# Designing a minibinder for an Acidobacteriota lysozyme inhibitor LprI-like N-terminal domain-containing protein

Target: MKLAALFLILFATAAGSSLRQDTQKPDPCAKALSQADMNDCWGREYKAADATLNQVYRQLVSKLDDQEKAQLKEAESAWLKYRDANCEFVADQYKGGTMRPMAHAICLTDMTKNRTAELRIQIEERDR

Starting binder: SELEQQIAAGREFIAAVKERFAKKTPEQRERIAARANEPNGPIDGRFWLIAEQLERRIAELLS

Backbone model:
């Protein structure tokens, strides 16, 4: 019996109760069975998250004066560069295989959704 | 069948994830598990959770 199989079983059972609380959050790609379908689904998730970010960014811009728009544009340009570089770095842990596109898309999706939430906070502060 | 091919492909993904985790120390696995459900947590943790969900789904499809 391989050592890895035994450790994975023990690890899963030991972590099960704490992860049960958190595994109630939906996985938007849970229906995909194959690596190819997971890659496609996560690619679509990223495209949707990116479109939402662009929509929220435009909403925030509509509430800013010219100096604030310039500052936001500079910050967002730097953030986009950071997102892309970071997700290449993260995805390269899986380089050479079919898991790399999935790791890359998940990284992009997660960072993009977090950035969207940050921009929504700025909108909410200005709507008060 | 197409379903059997999809299940076989899913098992390949699960095996790849388990192989990556087999190369980690117990301490590394603990750190990954602690952050697996966090929005920007380690991708290995996300893959582990996806592999666990996929195992359960395959078991349901074969029952």
């Amino acid at each position: 019996m391989k050592l890895a199989a035994l450790f994975l079983i023990l690890f899963a059972t030991a972590a099960g109760s704490s992860l049960r609380q958190d595994t109630q959050k939906p996985d938007p790609c849970a229906k995909a069975l194959s690596q190819a379908d997971m890659n496609d689904c996560w690619g679509r998730e990223y495209k949707a998250a990116d479109a939402t970010l662009n929509q929220v960014y435009r909403q925030l811009v509509s509430k800013l004066d010219d100096q604030e728009k310039a500052q936001l544009k500079e910050a967002e340009s730097a953030w986009l560069k950071y997102r892309d570089a970071n997700c290449e770095f993260v995805a390269d842990q899986y380089k050479g295989g079919t898991m790399r596109p999935m790791a890359h898309a998940i990284c992009l999706t997660d960072m993009t959704k977090n950035r969207t939430a940050e921009l929504r906070i700025q909108i909410e502060e200005r709507d008060r | 069948s197409e379903l059997e091919q999809q299940i076989a492909a899913g098992r390949e993904f699960i095996a790849a994830v388990k192989e990556r985790f087999a190369k980690k120390t117990p301490e590394q696995r603990e750190r990954i598990a602690a952050r697996a459900n966090e929005p920007n947590g380690p991708i290995d943790g996300r893959f582990w959770l996806i592999a666990e969900q996929l195992e359960r789904r395959i078991a349901e499809l074969l029952s």

All structures and binding changes described here are computational predictions, not experimental observations.

## R57E

What does R57E, a charge reversal in binder helix 3, do? Predicted affinity is about level with the reference, the best design so far, which here is the starting binder. R57 lies against target K31 and L33, whereas the shorter glutamate only grazes A30. That packing seems dispensable, but the swap is not kept.

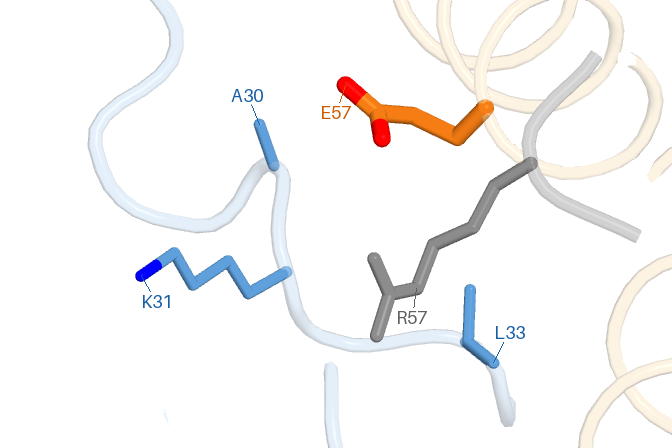
R57E near target A30, K31 and L33, with the old side chain gray, the new one orange and target residues blue. Each close-up shows one of several predicted models, with close polar atoms joined by dashes; the text follows the consensus of the predictions, so the two can differ.

## F13M and F47L

What if F13M in helix 1 joins F47L in helix 3? Predicted affinity is lower. M13 keeps target M38 and M102 but loses Q35, while L47 keeps Y94 and M102 but loses M99, A103 and I106. Removing both rings may underfill this largely nonpolar surface, though either swap could be responsible. The reference stands.

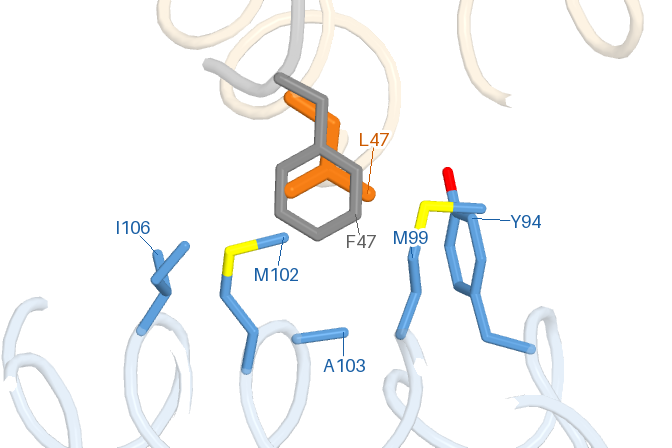
F47L beside target Y94, M99, M102, A103 and I106.

## I43M and Q53N

How do I43M and Q53N, both in helix 3, fare? The modelled interface improves, making this mutant the reference. M43 retains isoleucine's contacts with target V90, Y94, A103 and I106 and also reaches C107. N53, like Q53, only skims the target. Elsewhere, binder Q6 gains a hydrogen bond to target D37. Methionine's longer, flexible chain is a plausible cause, but neither swap is tested alone.

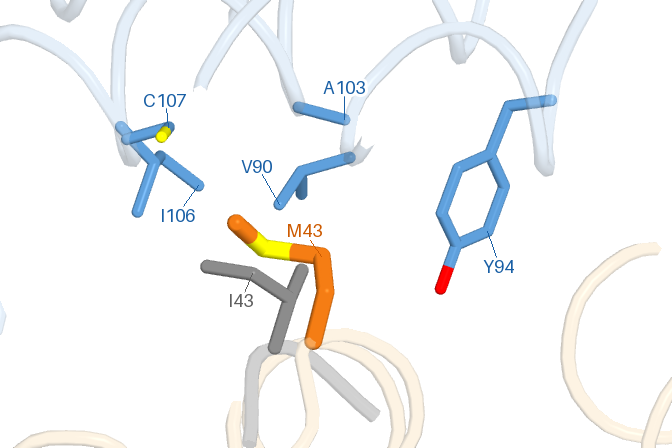
I43M among target V90, Y94, A103, I106 and C107.

## Q6L and M43L

What comes of Q6L in helix 1 together with M43L? The result is a predicted loss, and both are dropped. L6 still touches target L33 but cannot hydrogen-bond to D37, and the shorter L43 no longer reaches C107. Either missing interaction could matter.

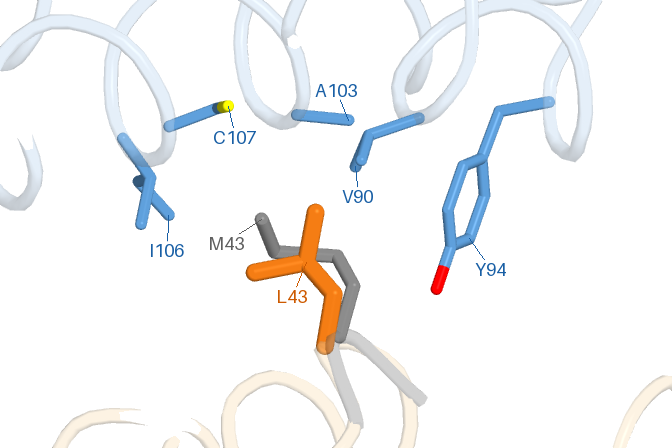
M43L among target V90, Y94, A103, I106 and C107.

## M43L and F47L

How does the binder respond to M43L with F47L? The modelled interface deteriorates, so the reference stays. Position 43 loses target C107, and position 47 loses M99 and A103. Leucines on neighboring helical turns preserve the nonpolar character but perhaps fill the site less well.

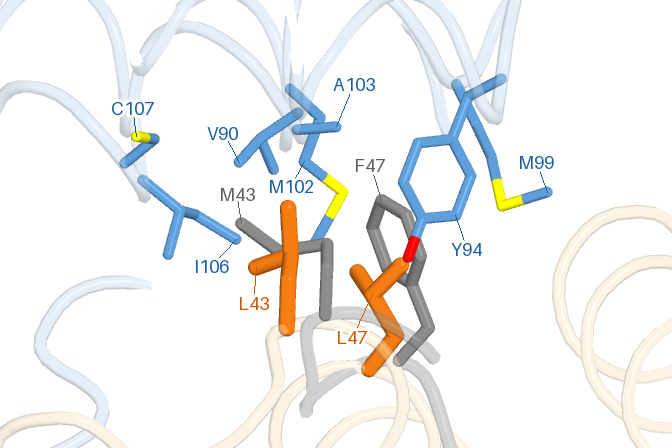
M43L and F47L with target V90, Y94, M99, M102, A103, I106 and C107.

## A36E and L54M

What about A36E in a binder loop plus L54M in helix 3? Predicted affinity falls, and neither is kept. E36 gives up alanine's faint contact with target K25, while M54 meets L33 and M38 just as leucine does. These local changes explain little. Farther away, binder Q6 loses its bond to target D37, and binder V17 and I50 lose some packing.

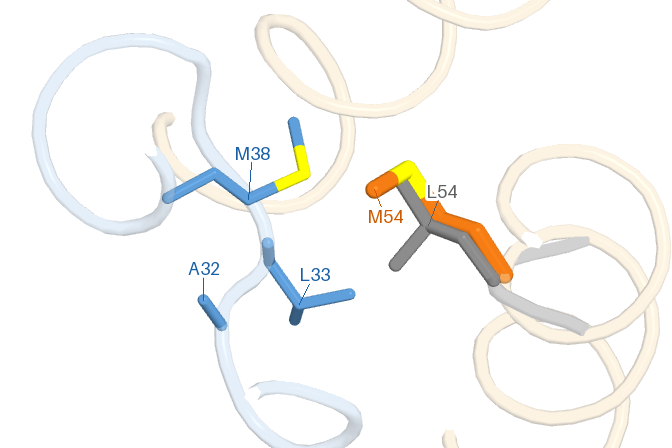
L54M near target A32, L33 and M38.

## R46K

Does R46K in helix 3 make a difference? Predicted affinity barely moves, and arginine stays. Lysine preserves the salt bridge to target D110 and remains near the like-charged K25, but stops packing against K25 and I106. The positive charge may matter more than the side chain's shape.

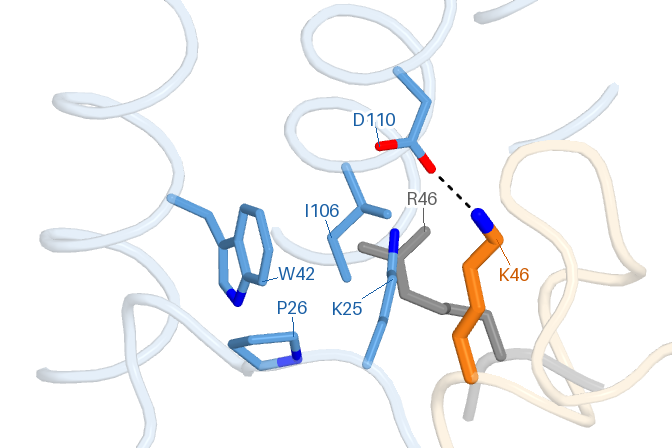
R46K with target K25, P26, W42, I106 and D110.

## A9S

What does A9S, which adds a hydroxyl to helix 1, do? It brings a predicted gain and becomes the reference. Serine keeps alanine's contact with target S34 and adds a hydrogen bond to the backbone of Q35. A small polar group seems to suit this exposed backbone, even though binder F13, V17 and I50 each shed some packing.

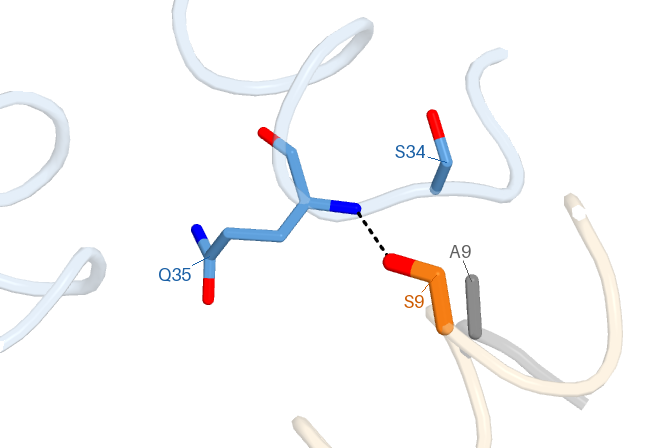
A9S beside target S34 and Q35.

## F47L

How does F47L fare by itself? Predicted affinity is essentially unchanged, and phenylalanine stays. L47 retains target Y94 and M102 while losing M99, A103 and I106. Binder R46 gains a hydrogen bond to the backbone of target P26, and binder L54 meets target M38, perhaps compensating. The earlier losses involving F47L may therefore owe more to the accompanying swaps, although those references differed.

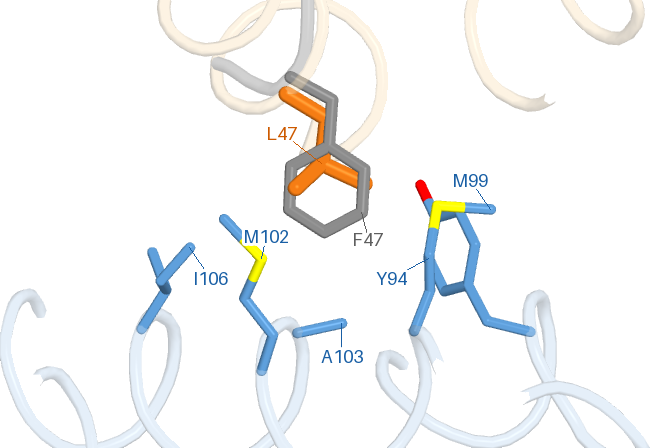
F47L with target Y94, M99, M102, A103 and I106.

## Q6F

What happens with Q6F in helix 1? Predicted affinity is much lower, and the swap is discarded. The ring adds contacts with target Q35 and M38 but forfeits the hydrogen bond to D37. The binder shifts, breaking the bonds from its S9 to target Q35 and from its G10 to target L33. A bulky nonpolar group probably disrupts this polar anchor, and new contacts near target Y94 and T98 do not make up for it.

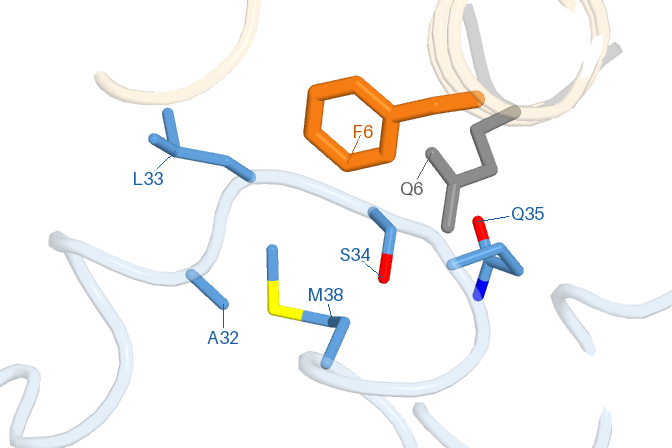
Q6F near target A32, L33, S34, Q35 and M38, with the old binder laid onto the new pose.

## E30F and E52L

What follows from E30F in helix 2 and E52L in helix 3? The modelled interface is no better or worse, so neither is adopted. E30 only brushes target K2, and F30, E52 and L52 have no lasting target partner. Added hydrophobicity apparently offers little without a surface to bury.

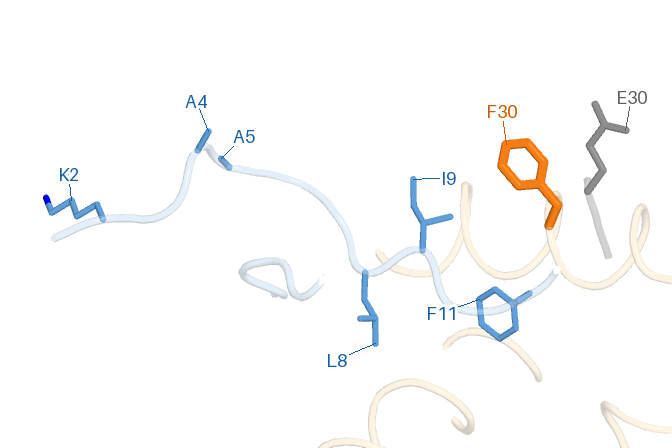
E30F with target K2, A4, A5, L8, I9 and F11.

## K18Q and R20I

How do K18Q and R20I in helix 1 perform? Predicted affinity holds steady, and the reference remains. Q18 meets target F7, whereas lysine has no steady contact. I20 still leans on target Y94 but loses arginine's hydrogen bond to the Q93 backbone. The binder also repositions, so that bond may be either minor or compensated for.

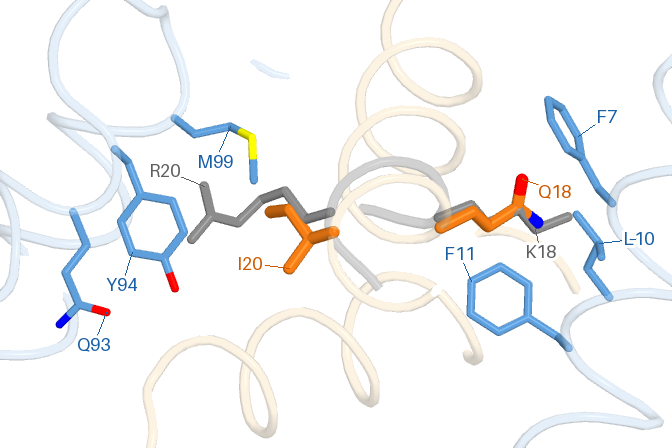
R20I and K18Q with target F7, L10, F11, Q93, Y94 and M99.

## E52P and L54E

What do E52P and L54E do in helix 3? They give a large predicted loss and are rejected. The mutant has no reliable bound arrangement, so its contacts are unknown. E52 has no steady target partner, but proline there could distort the helix. L54E puts a charge where leucine meets the nonpolar target L33. Either is a possible cause.

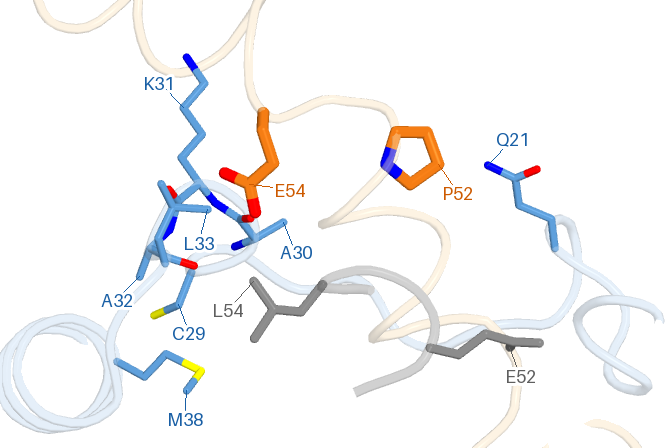
L54E and E52P with target Q21, C29, A30, K31, A32, L33 and M38, the mutant laid onto the earlier design's pose.

## M43L and L54M

What if M43L is paired with L54M? The modelled interface deteriorates sharply, and the reference stands. L43 again loses target C107, while M54 keeps L33 and adds M38. Such modest changes do not account for the size of the drop. Each swap has also appeared in another predicted loss, but never alone.

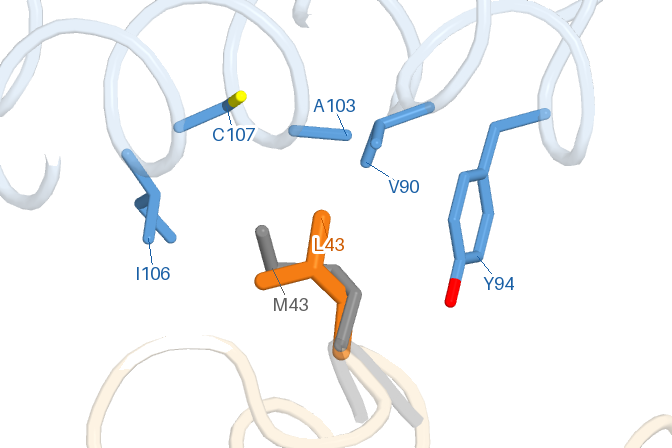
M43L beside target V90, Y94, A103, I106 and C107.

## E55Q

Does E55Q, which removes a charge from helix 3, matter? There is no clear predicted gain or loss, and glutamate stays. The binder's placement changes, but neither side chain holds a contact with the target, which fits a position outside the interface.

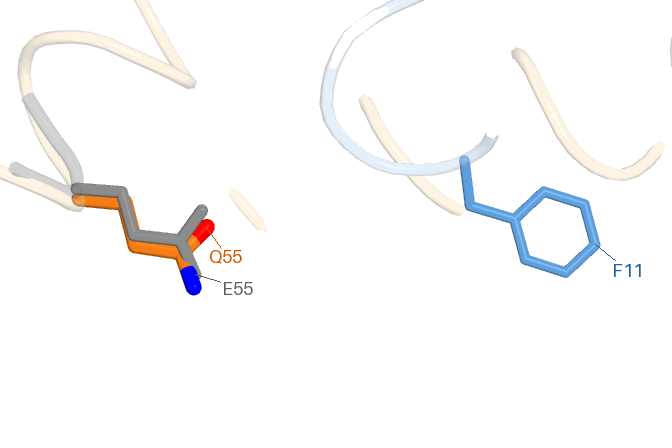
E55Q shown with target F11.

## F13M and M43N

How does F13M fare alongside M43N? Predicted affinity drops steeply, and both are set aside. M13 trades target M102 for Q35. N43 keeps only V90, abandoning Y94, A103, I106 and C107. The binder moves, and the backbone hydrogen bond between its D44 and target Y94 disappears. Short, polar asparagine probably suits this hydrophobic patch poorly, though F13M may contribute.

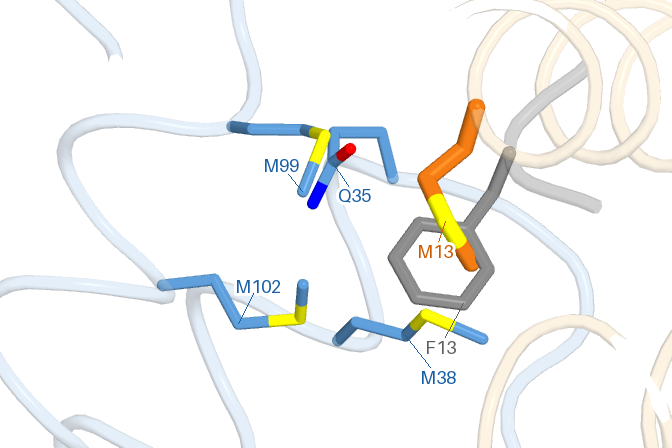
F13M near target Q35, M38, M99 and M102.

## F13M and N37L

And F13M with the loop swap N37L? This mutant shows a predicted loss and is not kept. M13 again exchanges target M102 for Q35. Binder N37 rests on target Q24 and hydrogen-bonds to the K25 backbone, whereas leucine only grazes T23. The binder shifts as well. Both the ring and the polar loop contact may matter, but their effects cannot be separated.

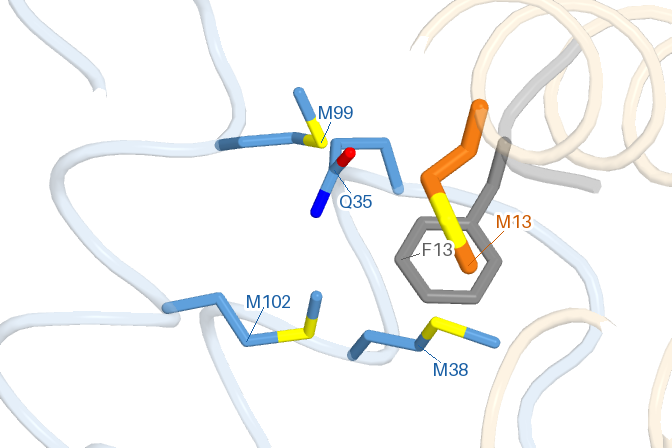
F13M with target Q35, M38, M99 and M102.

## E30L

What does E30L in helix 2 change? Predicted affinity stays much the same, so the reference is retained. Glutamate's glancing contact with target K2 vanishes, and leucine, like phenylalanine before it, finds no steady partner. This position appears peripheral.

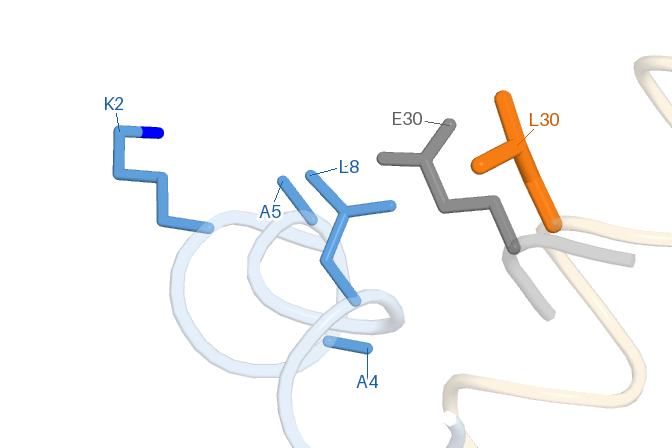
E30L with target K2, A4, A5 and L8.

## The resulting binder

The best design carries A9S, I43M and Q53N. Its predicted affinity is much higher than the starting binder's, and its interface is modelled with confidence.

Final binder: SELEQQIASGREFIAAVKERFAKKTPEQRERIAARANEPNGPMDGRFWLIAENLERRIAELLS

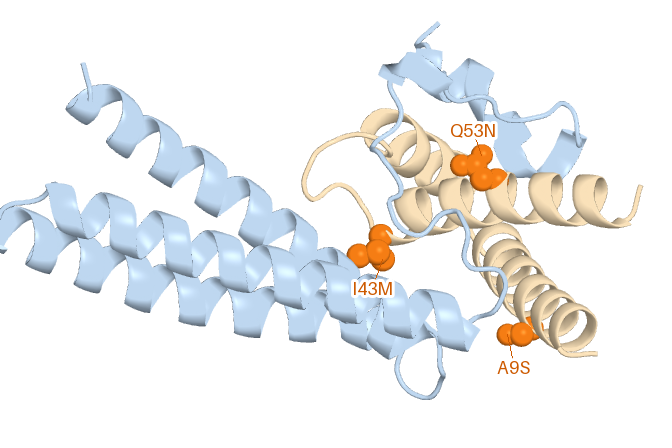
The final complex, with the target pale blue, the binder pale orange and side chains that differ from the start as orange spheres.

## What this target wants

The predictions favor nonpolar side chains against the target's helices. Binder M43 fits among target V90, Y94, A103, I106 and C107, and every mutant that replaces it has lower predicted affinity, though always with another swap present. The same holds for binder F13, against target M38, M99 and M102, and binder L54, against target L33. Position 47 accepts phenylalanine or, as a lone swap, leucine.

Around that core, the models favor polar partners. Binder Q6 bonds to target D37, a small serine at 9 to the Q35 backbone, and the backbone of binder G10 to target L33. Binder D44 bonds to target Y94, and binder N37 to the target K25 backbone. Either arginine or lysine at binder position 46 pairs with target D110.

The predictions argue against an aromatic ring at binder position 6 and, less directly, against a short polar residue at 43, proline at 52 or a charge at 54. The swaps tried at 18, 20, 30, 55 and 57 offer no clear predicted gain.